Substitutions in a minibinder against a Treponema Hpt domain protein

The site posed a problem of mixed chemistry. Its largely helical surface set lysines and arginines among acidic groups, a histidine and several nonpolar side chains. A binder had to cover the nonpolar parts without stranding the neighbouring charges away from water or a partner. The target was an Hpt domain-containing protein from Treponema, possibly a single domain of it, and the binder was an 88-residue miniprotein.

Target sequence: MNDLNNQNVPKIQKAYEKCGCNYADALERFGSETLVEKIALKFLDDDSFSVLEEKMKGDDIYEKFRAAHGFKGVCANLGFSSLFELASELTEKFRAGQTEGTSEIFKELKNRKESLTGALREAAD

Starting binder: SGKVDLTNPEVLYRIFKLVNPNLVKSVEKYERNEVRLERAAKGGKGDPEEIEREVRRLVLESMFELAKTIFDVDPELKEEFARRGANQ

Predicted structure:
Amino acid sequence: MNDLNNQNVPKIQKAYEKCGCNYADALERFGSETLVEKIALKFLDDDSFSVLEEKMKGDDIYEKFRAAHGFKGVCANLGFSSLFELASELTEKFRAGQTEGTSEIFKELKNRKESLTGALREAAD
Amino acid sequence: SGKVDLTNPEVLYRIFKLVNPNLVKSVEKYERNEVRLERAAKGGKGDPEEIEREVRRLVLESMFELAKTIFDVDPELKEEFARRGANQ
Repeated sequence: MNDLNNQNVPKIQKAYEKCGCNYADALERFGSETLVEKIALKFLDDDSFSVLEEKMKGDDIYEKFRAAHGFKGVCANLGFSSLFELASELTEKFRAGQTEGTSEIFKELKNRKESLTGALREAAD
Repeated sequence: SGKVDLTNPEVLYRIFKLVNPNLVKSVEKYERNEVRLERAAKGGKGDPEEIEREVRRLVLESMFELAKTIFDVDPELKEEFARRGANQ
């Protein structure tokens, strides 16, 4: 009977929460639910994850650092907390010149990114 | 009124301070943390001024990319940035 709060919650907010992301942080940063929605949906076209994925295939740890740092920044701006955690871990490993365990971290990051993009697409419907 | 250069990251940063101070506050907190992480990675041995300068450059590049996204989805906000920048 008391489902009115669930029906009043923006679909984009539900997608954030389903994926362990921080909608309130994004809303405070951008000041408008409409702007948050538009910017979050634009993430579906964002290249920074694809750049990171490409660099993970190579041997240049500085380029891996730059790519991981770039994606981390996108996640920070958008309140994508669960992705930010793993992107930060990758960034710090590469900053320290380390690659041990980074393939496993990237695999989980990719899984979380795919879940988030799926939830965002469903919210856009 | 002159046209502001919205492709200049320092210009965008100053205008963001006027138009969206919460975003700038978040960016500045992120920058402080990035400086701390870079110093820790160098074991405290790096040049503090160089570290701050390089971190700031990367943060401004990230803010520029975010601004392009914002202006794409909100053209009215782009016009406000242009007005605010011209009235510096």

In the starting model, the binder's second helix ran from target Glu28 and Arg29 to target Lys72 and Arg95, while its third helix reached target Lys38, Lys42 and Arg66. Every structure and effect described here was computed, and no binding was measured. Each candidate was made from the parent, meaning the best design up to that point, and was compared with it.

1. Ser62→Asp came out far ahead in the prediction and became the parent. In the binder's third helix, Ser62 had only grazed target Gly73 and Asn77, and the aspartate made no lasting contact. Elsewhere, binder Asn20 and Leu23 gained hydrogen bonds to the backbone of target Phe30 and Arg29, respectively, and binder Val73 met target Lys42. Binder Leu37, Leu58 and Leu66 lost contact with target Glu92, His69 and Phe30, respectively. The binder may have settled differently, but the aspartate's own contacts did not explain the gain.

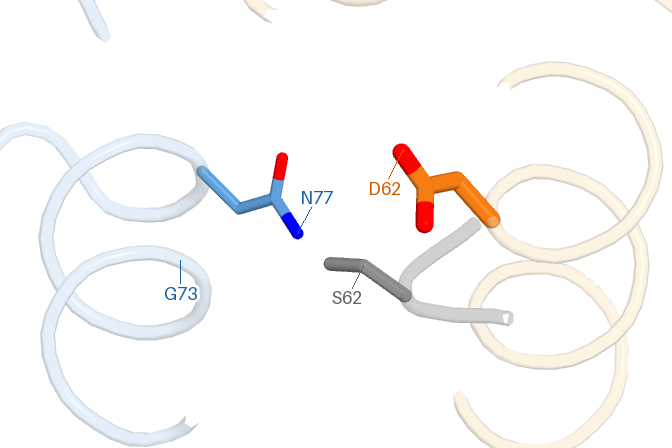
Binder Ser62→Asp near target Gly73 and Asn77, with the old side chain gray, the new one orange and target residues blue. The close-ups each come from a single predicted structure, whose polar contacts are dashed; the text goes by what most predictions agree on, which may be fewer bonds.

2. Glu34→Ile was expected to hurt badly, and the parent was kept. From the second helix, binder Glu34 had hydrogen-bonded to target His69 and formed salt bridges with target Lys72 and Arg95. With isoleucine, the binder could not be placed reliably. A branched hydrocarbon offers neither charge nor hydrogen bonds, so it probably left this polar cluster without a partner.

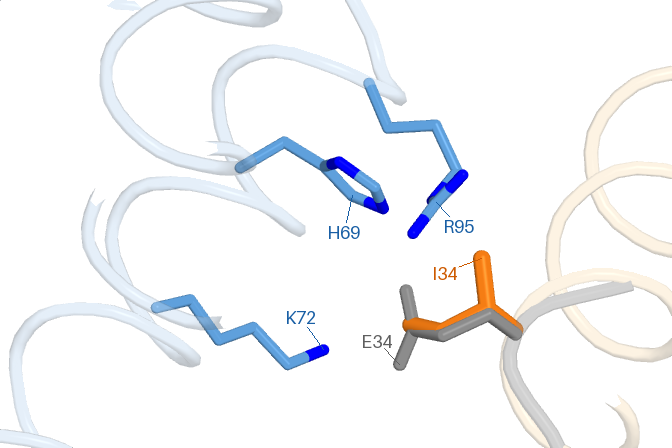
Binder Glu34→Ile laid onto the parent's pose, with target His69, Lys72 and Arg95.

3. Val27→Phe was expected to help, and the substitution was carried forward. Both side chains, on the binder's second helix, only brushed target Asn77. Nearby, binder Val19 came to rest against target Phe30, while binder Asn20 met target Arg29 and traded its hydrogen bond to the Phe30 backbone for one to the Glu28 backbone. Binder Leu23 lost its backbone hydrogen bond. The larger ring may have acted indirectly, by adjusting how this end of the helix sat.

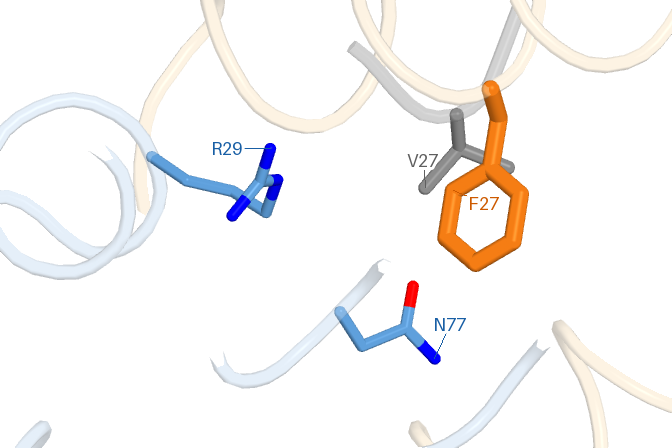
Binder Val27→Phe with target Arg29 and Asn77.

4. Val73→Gln fell far behind in the prediction and was dropped. On the third helix, binder Val73 had lain against target Lys38 and Lys42, whereas glutamine retained only Lys42. Lysine has a long hydrocarbon stem beneath its charge, and a compact nonpolar residue plausibly suited those stems better than a flexible amide did.

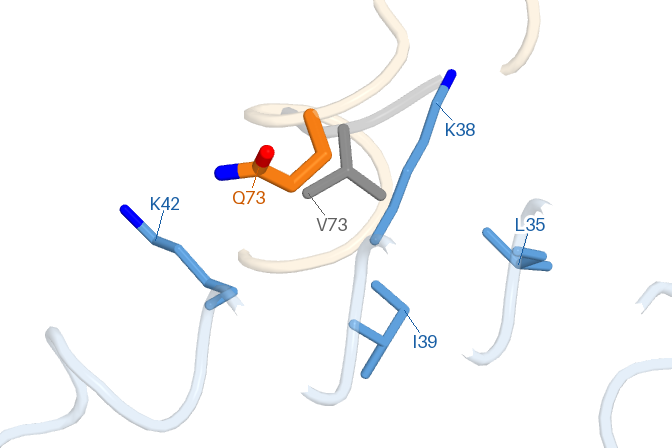
Binder Val73→Gln with target Leu35, Lys38, Ile39 and Lys42.

5. Glu34→Ala came out far behind in the prediction, leaving the parent unchanged. The model gave no dependable arrangement of the complex. Alanine removed the carboxylate that had engaged target His69, Lys72 and Arg95, without adding bulk. This suggested that the missing polar group, more than crowding, also lay behind the isoleucine result.

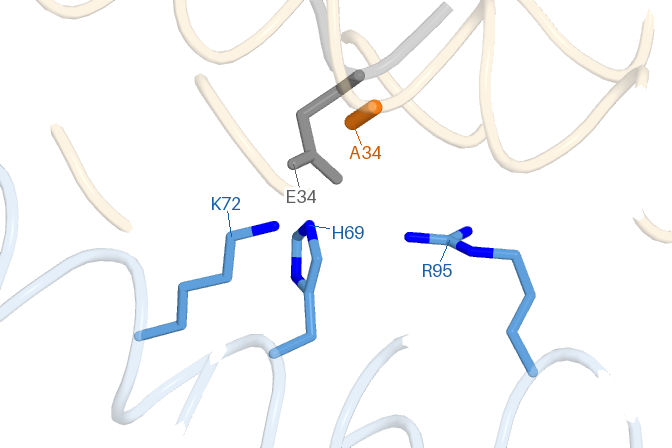
Binder Glu34→Ala with target His69, Lys72 and Arg95.

6. Glu34→Asp was expected to hurt considerably and was not kept. The aspartate preserved the hydrogen bond to target His69 and the salt bridge to Arg95, and it remained near the like charge of Glu92, but the bridge to Lys72 disappeared. Binder Phe27 settled against target Asn77, while binder Val19 lost target Phe30 and binder Asn20 lost Glu28 and Arg29. Charge alone seemed insufficient: glutamate's extra methylene apparently supplied the reach to span the cluster.

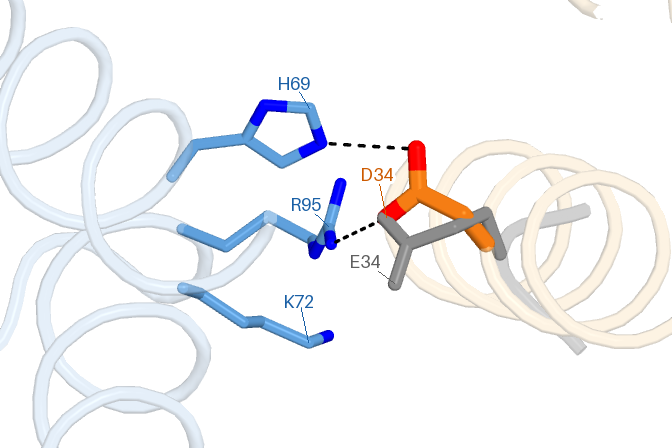
Binder Glu34→Asp with target His69, Lys72 and Arg95.

7. Asn20→Trp finished far behind the parent in the prediction and was set aside. In the loop before the second helix, binder Asn20 had hydrogen-bonded to the backbone of target Glu28 and nestled against Arg29 and Phe30. Tryptophan merely skimmed target Phe30 and Leu35. Binder Leu77 picked up target Leu35, but binder Val19, Leu37 and Ala41 lost their contacts. The bulky indole probably could not reproduce the small amide's close approach to the backbone.

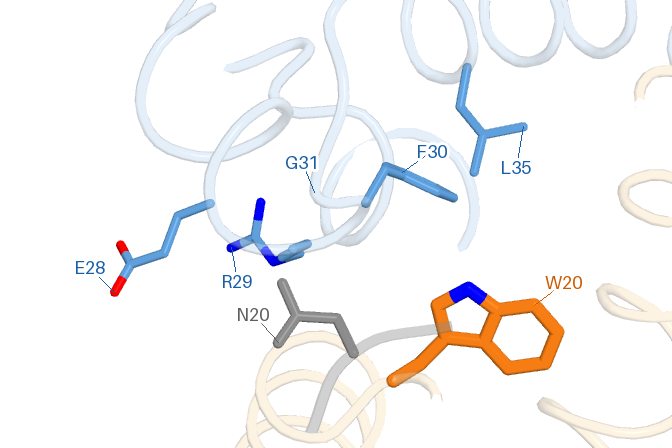
Binder Asn20→Trp with target Glu28, Arg29, Phe30, Gly31 and Leu35.

8. Leu66→Lys was expected to hurt greatly, so the parent stood. Binder Leu66, on the third helix, had rested against target Phe30 and Asn77; with lysine, the binder's position became uncertain. The likely cost was exchanging a hydrocarbon well suited to an aromatic ring for a charge that prefers water.

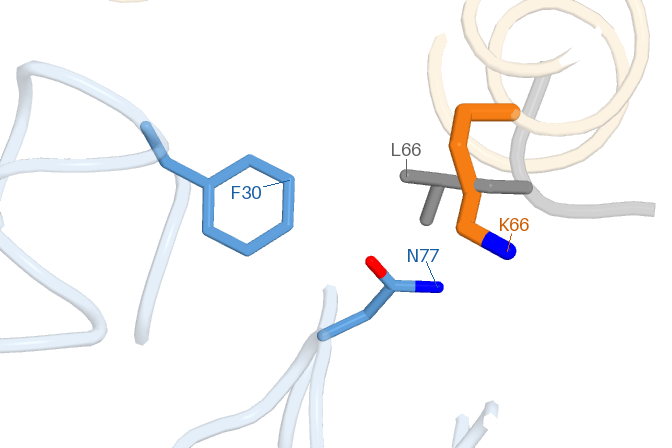
Binder Leu66→Lys with target Phe30 and Asn77.

9. Ser26→Trp with Leu37→Asp came out far behind in the prediction, and neither was retained. On the second helix, binder Ser26 had hydrogen-bonded to target Arg29 and binder Leu37 had leaned on target Glu92. The candidate had no trustworthy placement. Tryptophan might have crowded Arg29, or aspartate might have repelled Glu92, but the paired substitutions could not be judged separately.

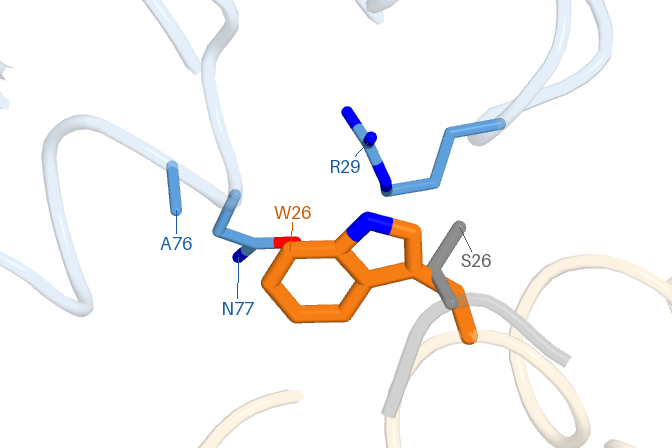
Binder Ser26→Trp with target Arg29, Ala76 and Asn77.

10. Glu34→Tyr with Arg57→Gln was expected to hurt severely and was discarded. How the chains met was left unresolved. Glutamine removed a positive charge from the third helix near target Arg66, which in principle should have eased repulsion. Tyrosine removed the carboxylate serving target His69, Lys72 and Arg95. The earlier results at position 34 made tyrosine the likelier cause, although Gln57 was never tested alone.

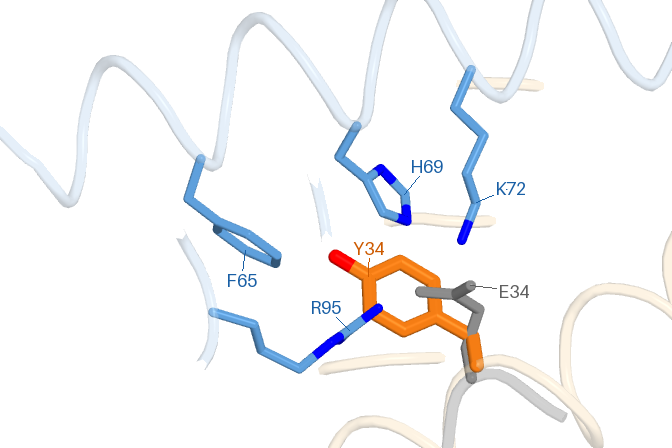
Binder Glu34→Tyr laid onto the parent's pose, with target Phe65, His69, Lys72 and Arg95.

11. Leu37→Arg trailed the parent by a wide margin in the prediction and was not adopted. Leucine had lain against target Glu92, and arginine might have paired with that acid, yet no convincing complex emerged. Target Lys72 and Arg95 were also close, so a long cation may have met repulsion or disturbed their pairing with binder Glu34.

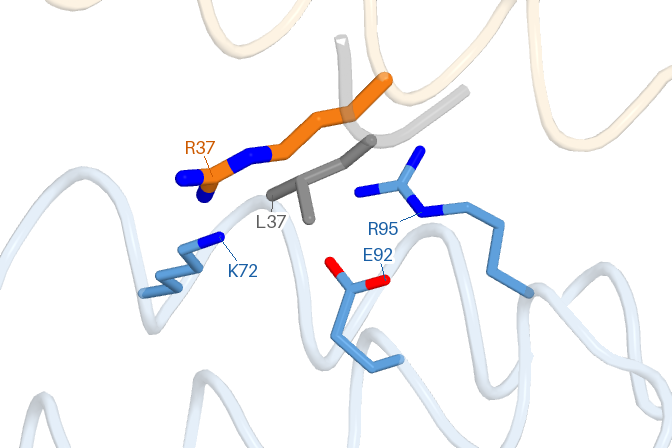
Binder Leu37→Arg with target Lys72, Glu92 and Arg95.

12. Glu61→Ile was expected to hurt a great deal, and the parent remained. Binder Glu61 had formed a salt bridge from the third helix to target Arg66, whereas isoleucine held no persistent contact. The distant contacts of binder Val19 with target Phe30, and of binder Asn20 with Glu28 and Arg29, also vanished. The ion pair may therefore have helped to orient the whole binder.

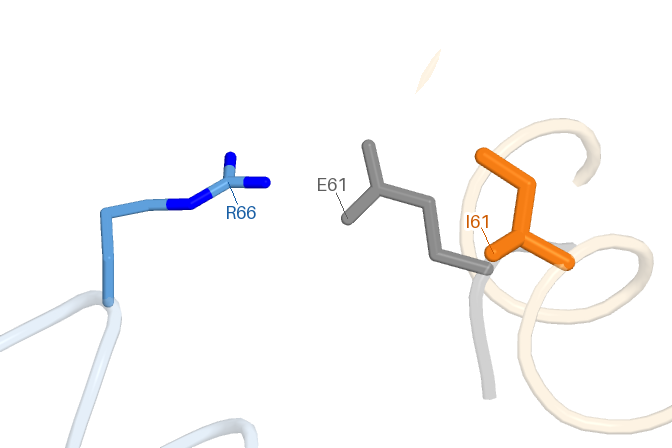
Binder Glu61→Ile with target Arg66.

13. Leu37→Ala with Glu38→Arg came out far behind in the prediction and went no further. The model could not settle on a docked arrangement. Alanine shortened the binder side chain that had covered target Glu92, while arginine replaced a salt bridge to target Arg95 with a like charge. Either change, or both, could have been responsible.

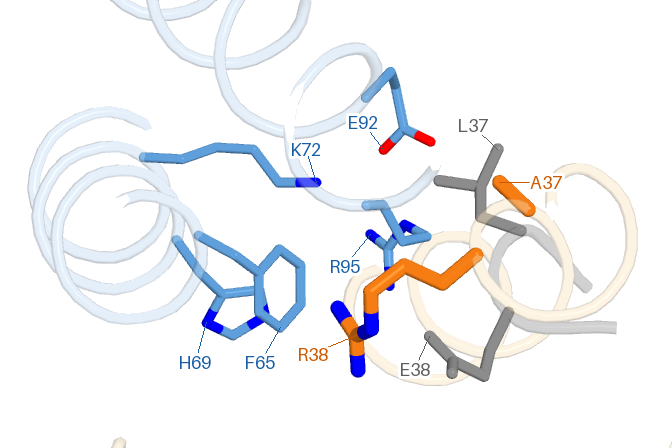
Binder Glu38→Arg and Leu37→Ala laid onto the parent's pose, with target Phe65, His69, Lys72, Glu92 and Arg95.

14. Lys3→Glu with Glu65→Arg came out ahead in the prediction, and this candidate became the parent. Binder position 3, in a loop, made no sustained target contact with either residue. On the third helix, Glu65 had made none either, but Arg65 lightly touched target Asp46 and Ser48. Binder Leu23 regained its backbone hydrogen bond with target Arg29. A positive charge near Asp46 was a plausible benefit, though no salt bridge appeared and neither substitution was tested alone.

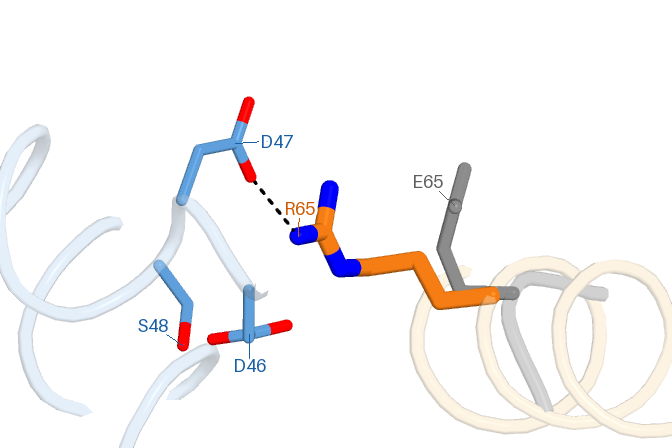
Binder Glu65→Arg with target Asp46, Asp47 and Ser48.

15. Asp62→Ser was expected to make little difference, and the parent kept its aspartate. In this parent, binder Asp62 grazed target His69, Gly70, Gly73 and Asn77; serine grazed only the last two. Binder Tyr30 gained a hydrogen bond to target His69, while binder Leu58 lost that histidine and binder Leu23 lost its backbone bond. Reversing the first substitution thus did not undo its large gain, suggesting that its value depended on the rest of the sequence.

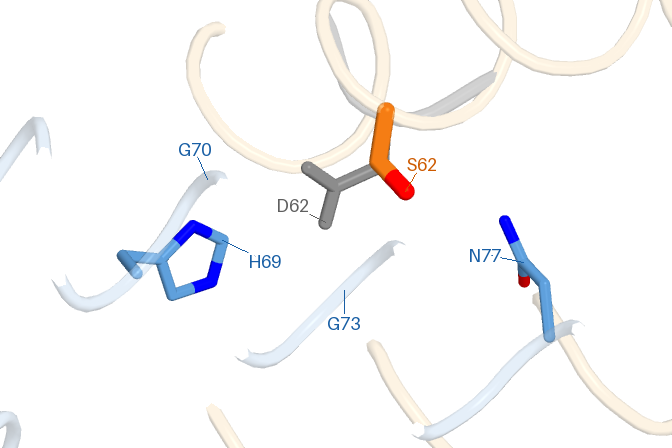
Binder Asp62→Ser with target His69, Gly70, Gly73 and Asn77.

16. Asn20→Glu with Glu54→Asp was expected to hurt markedly, and both were dropped. Binder Asn20 had hydrogen-bonded to the backbone of target Glu28 and Arg29, but glutamate only brushed Phe30. On the third helix, the shorter Asp54 lost the hydrogen bond to target Tyr62. Binder Val19 and Leu23 also let go of target Phe30, and Leu23 lost its backbone bond. A carboxylate cannot donate hydrogen bonds as an amide does, which offered one explanation, but Asp54 may have shared the blame.

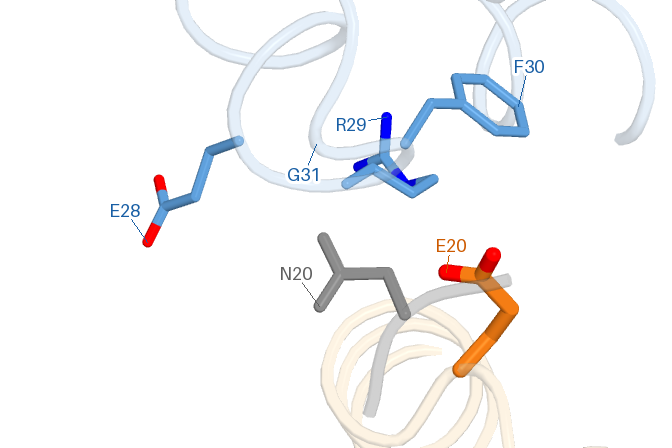
Binder Asn20→Glu with target Glu28, Arg29, Phe30 and Gly31.

17. Val19→Ile with Glu38→Ala came out about level in the prediction, so the parent was retained. In the first helix, binder Val19 had sat against target Phe30, whereas isoleucine touched Phe30 and Leu35 only lightly. Alanine gave up the salt bridge to target Arg95, and binder Ile70 gained contact with target Ile39. Unless the changes offset each other, the bridge from position 38 was dispensable, perhaps because binder Glu34 also served Arg95.

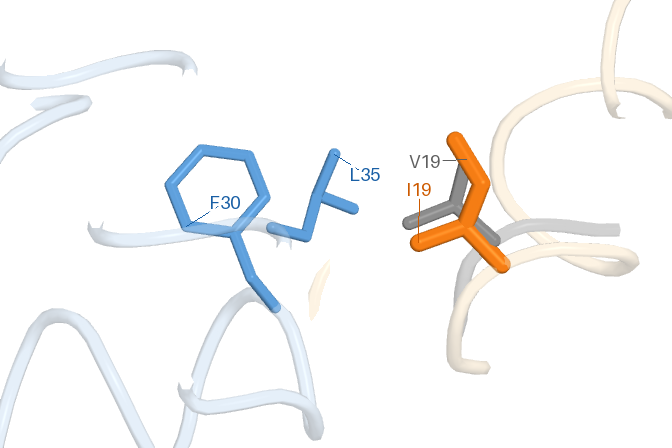
Binder Val19→Ile with target Phe30 and Leu35.

18. Glu38→Asp was expected neither to help nor to hurt appreciably and was not taken up. Like glutamate, the binder's aspartate lay against target Arg95 and formed a salt bridge with it. The shortening that had been costly at position 34 was tolerated here, presumably because one flexible arginine was easier to reach than a whole cluster.

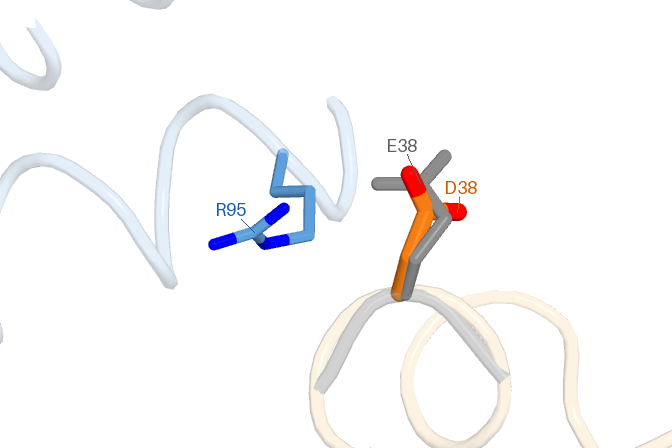
Binder Glu38→Asp with target Arg95.

19. Ser26→Ala with Arg32→Lys ran roughly even with the parent in the prediction and did not replace it. Alanine stayed against target Arg29 but lost the serine's hydrogen bond, and binder Asn22 gained contact with target Glu28. Position 32, also on the binder's second helix, had no regular target partner before or after. The hydroxyl at position 26 therefore appeared optional, at least in this pairing.

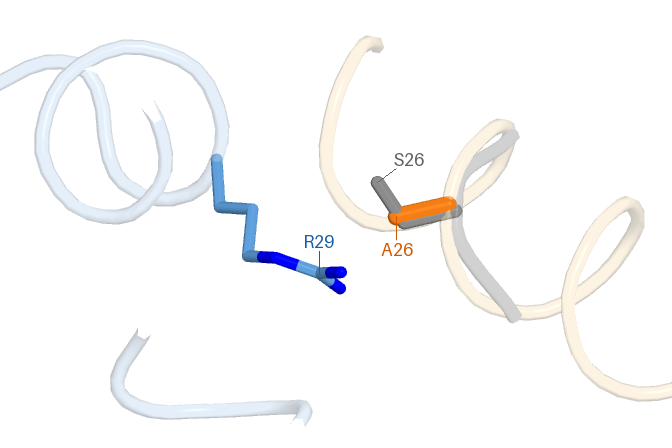
Binder Ser26→Ala with target Arg29.

The best design overall was candidate 14, carrying Lys3→Glu, Val27→Phe, Ser62→Asp and Glu65→Arg. It came out far ahead of the starting binder in the prediction, and its interface was modelled with confidence.

Final binder: SGEVDLTNPEVLYRIFKLVNPNLVKSFEKYERNEVRLERAAKGGKGDPEEIEREVRRLVLEDMFRLAKTIFDVDPELKEEFARRGANQ

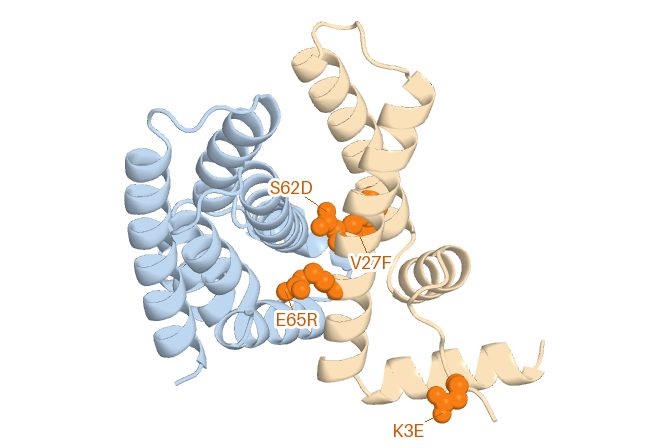
The whole final complex, with the target pale blue, the binder pale orange and side chains that differ from the start as orange spheres.

For this target, the predictions favored precisely placed polar groups beside compact nonpolar contacts. The clearest preference was for glutamate at binder position 34, long enough to engage target His69, Lys72 and Arg95 together. They also favored an acid at binder position 61 facing target Arg66, and asparagine's small amide at position 20 against the backbone of target Glu28 and Arg29. Nonpolar residues were preferred at binder Leu37 beside target Glu92, Leu66 against target Phe30 and Asn77, and Val73 along target Lys38 and Lys42.

At the margins, the predictions favored phenylalanine at binder position 27 and the Glu3 and Arg65 pair, while the advantage of Asp62 depended on context. Position 38 accepted either acid, and alanine was tolerated at 26 and 38 within paired substitutions. The changes to avoid, on these predictions, were shortening Glu34, removing the charge at 34 or 61, putting a bulky ring at 20, and replacing Leu37, Leu66 or Val73 with charged or polar side chains.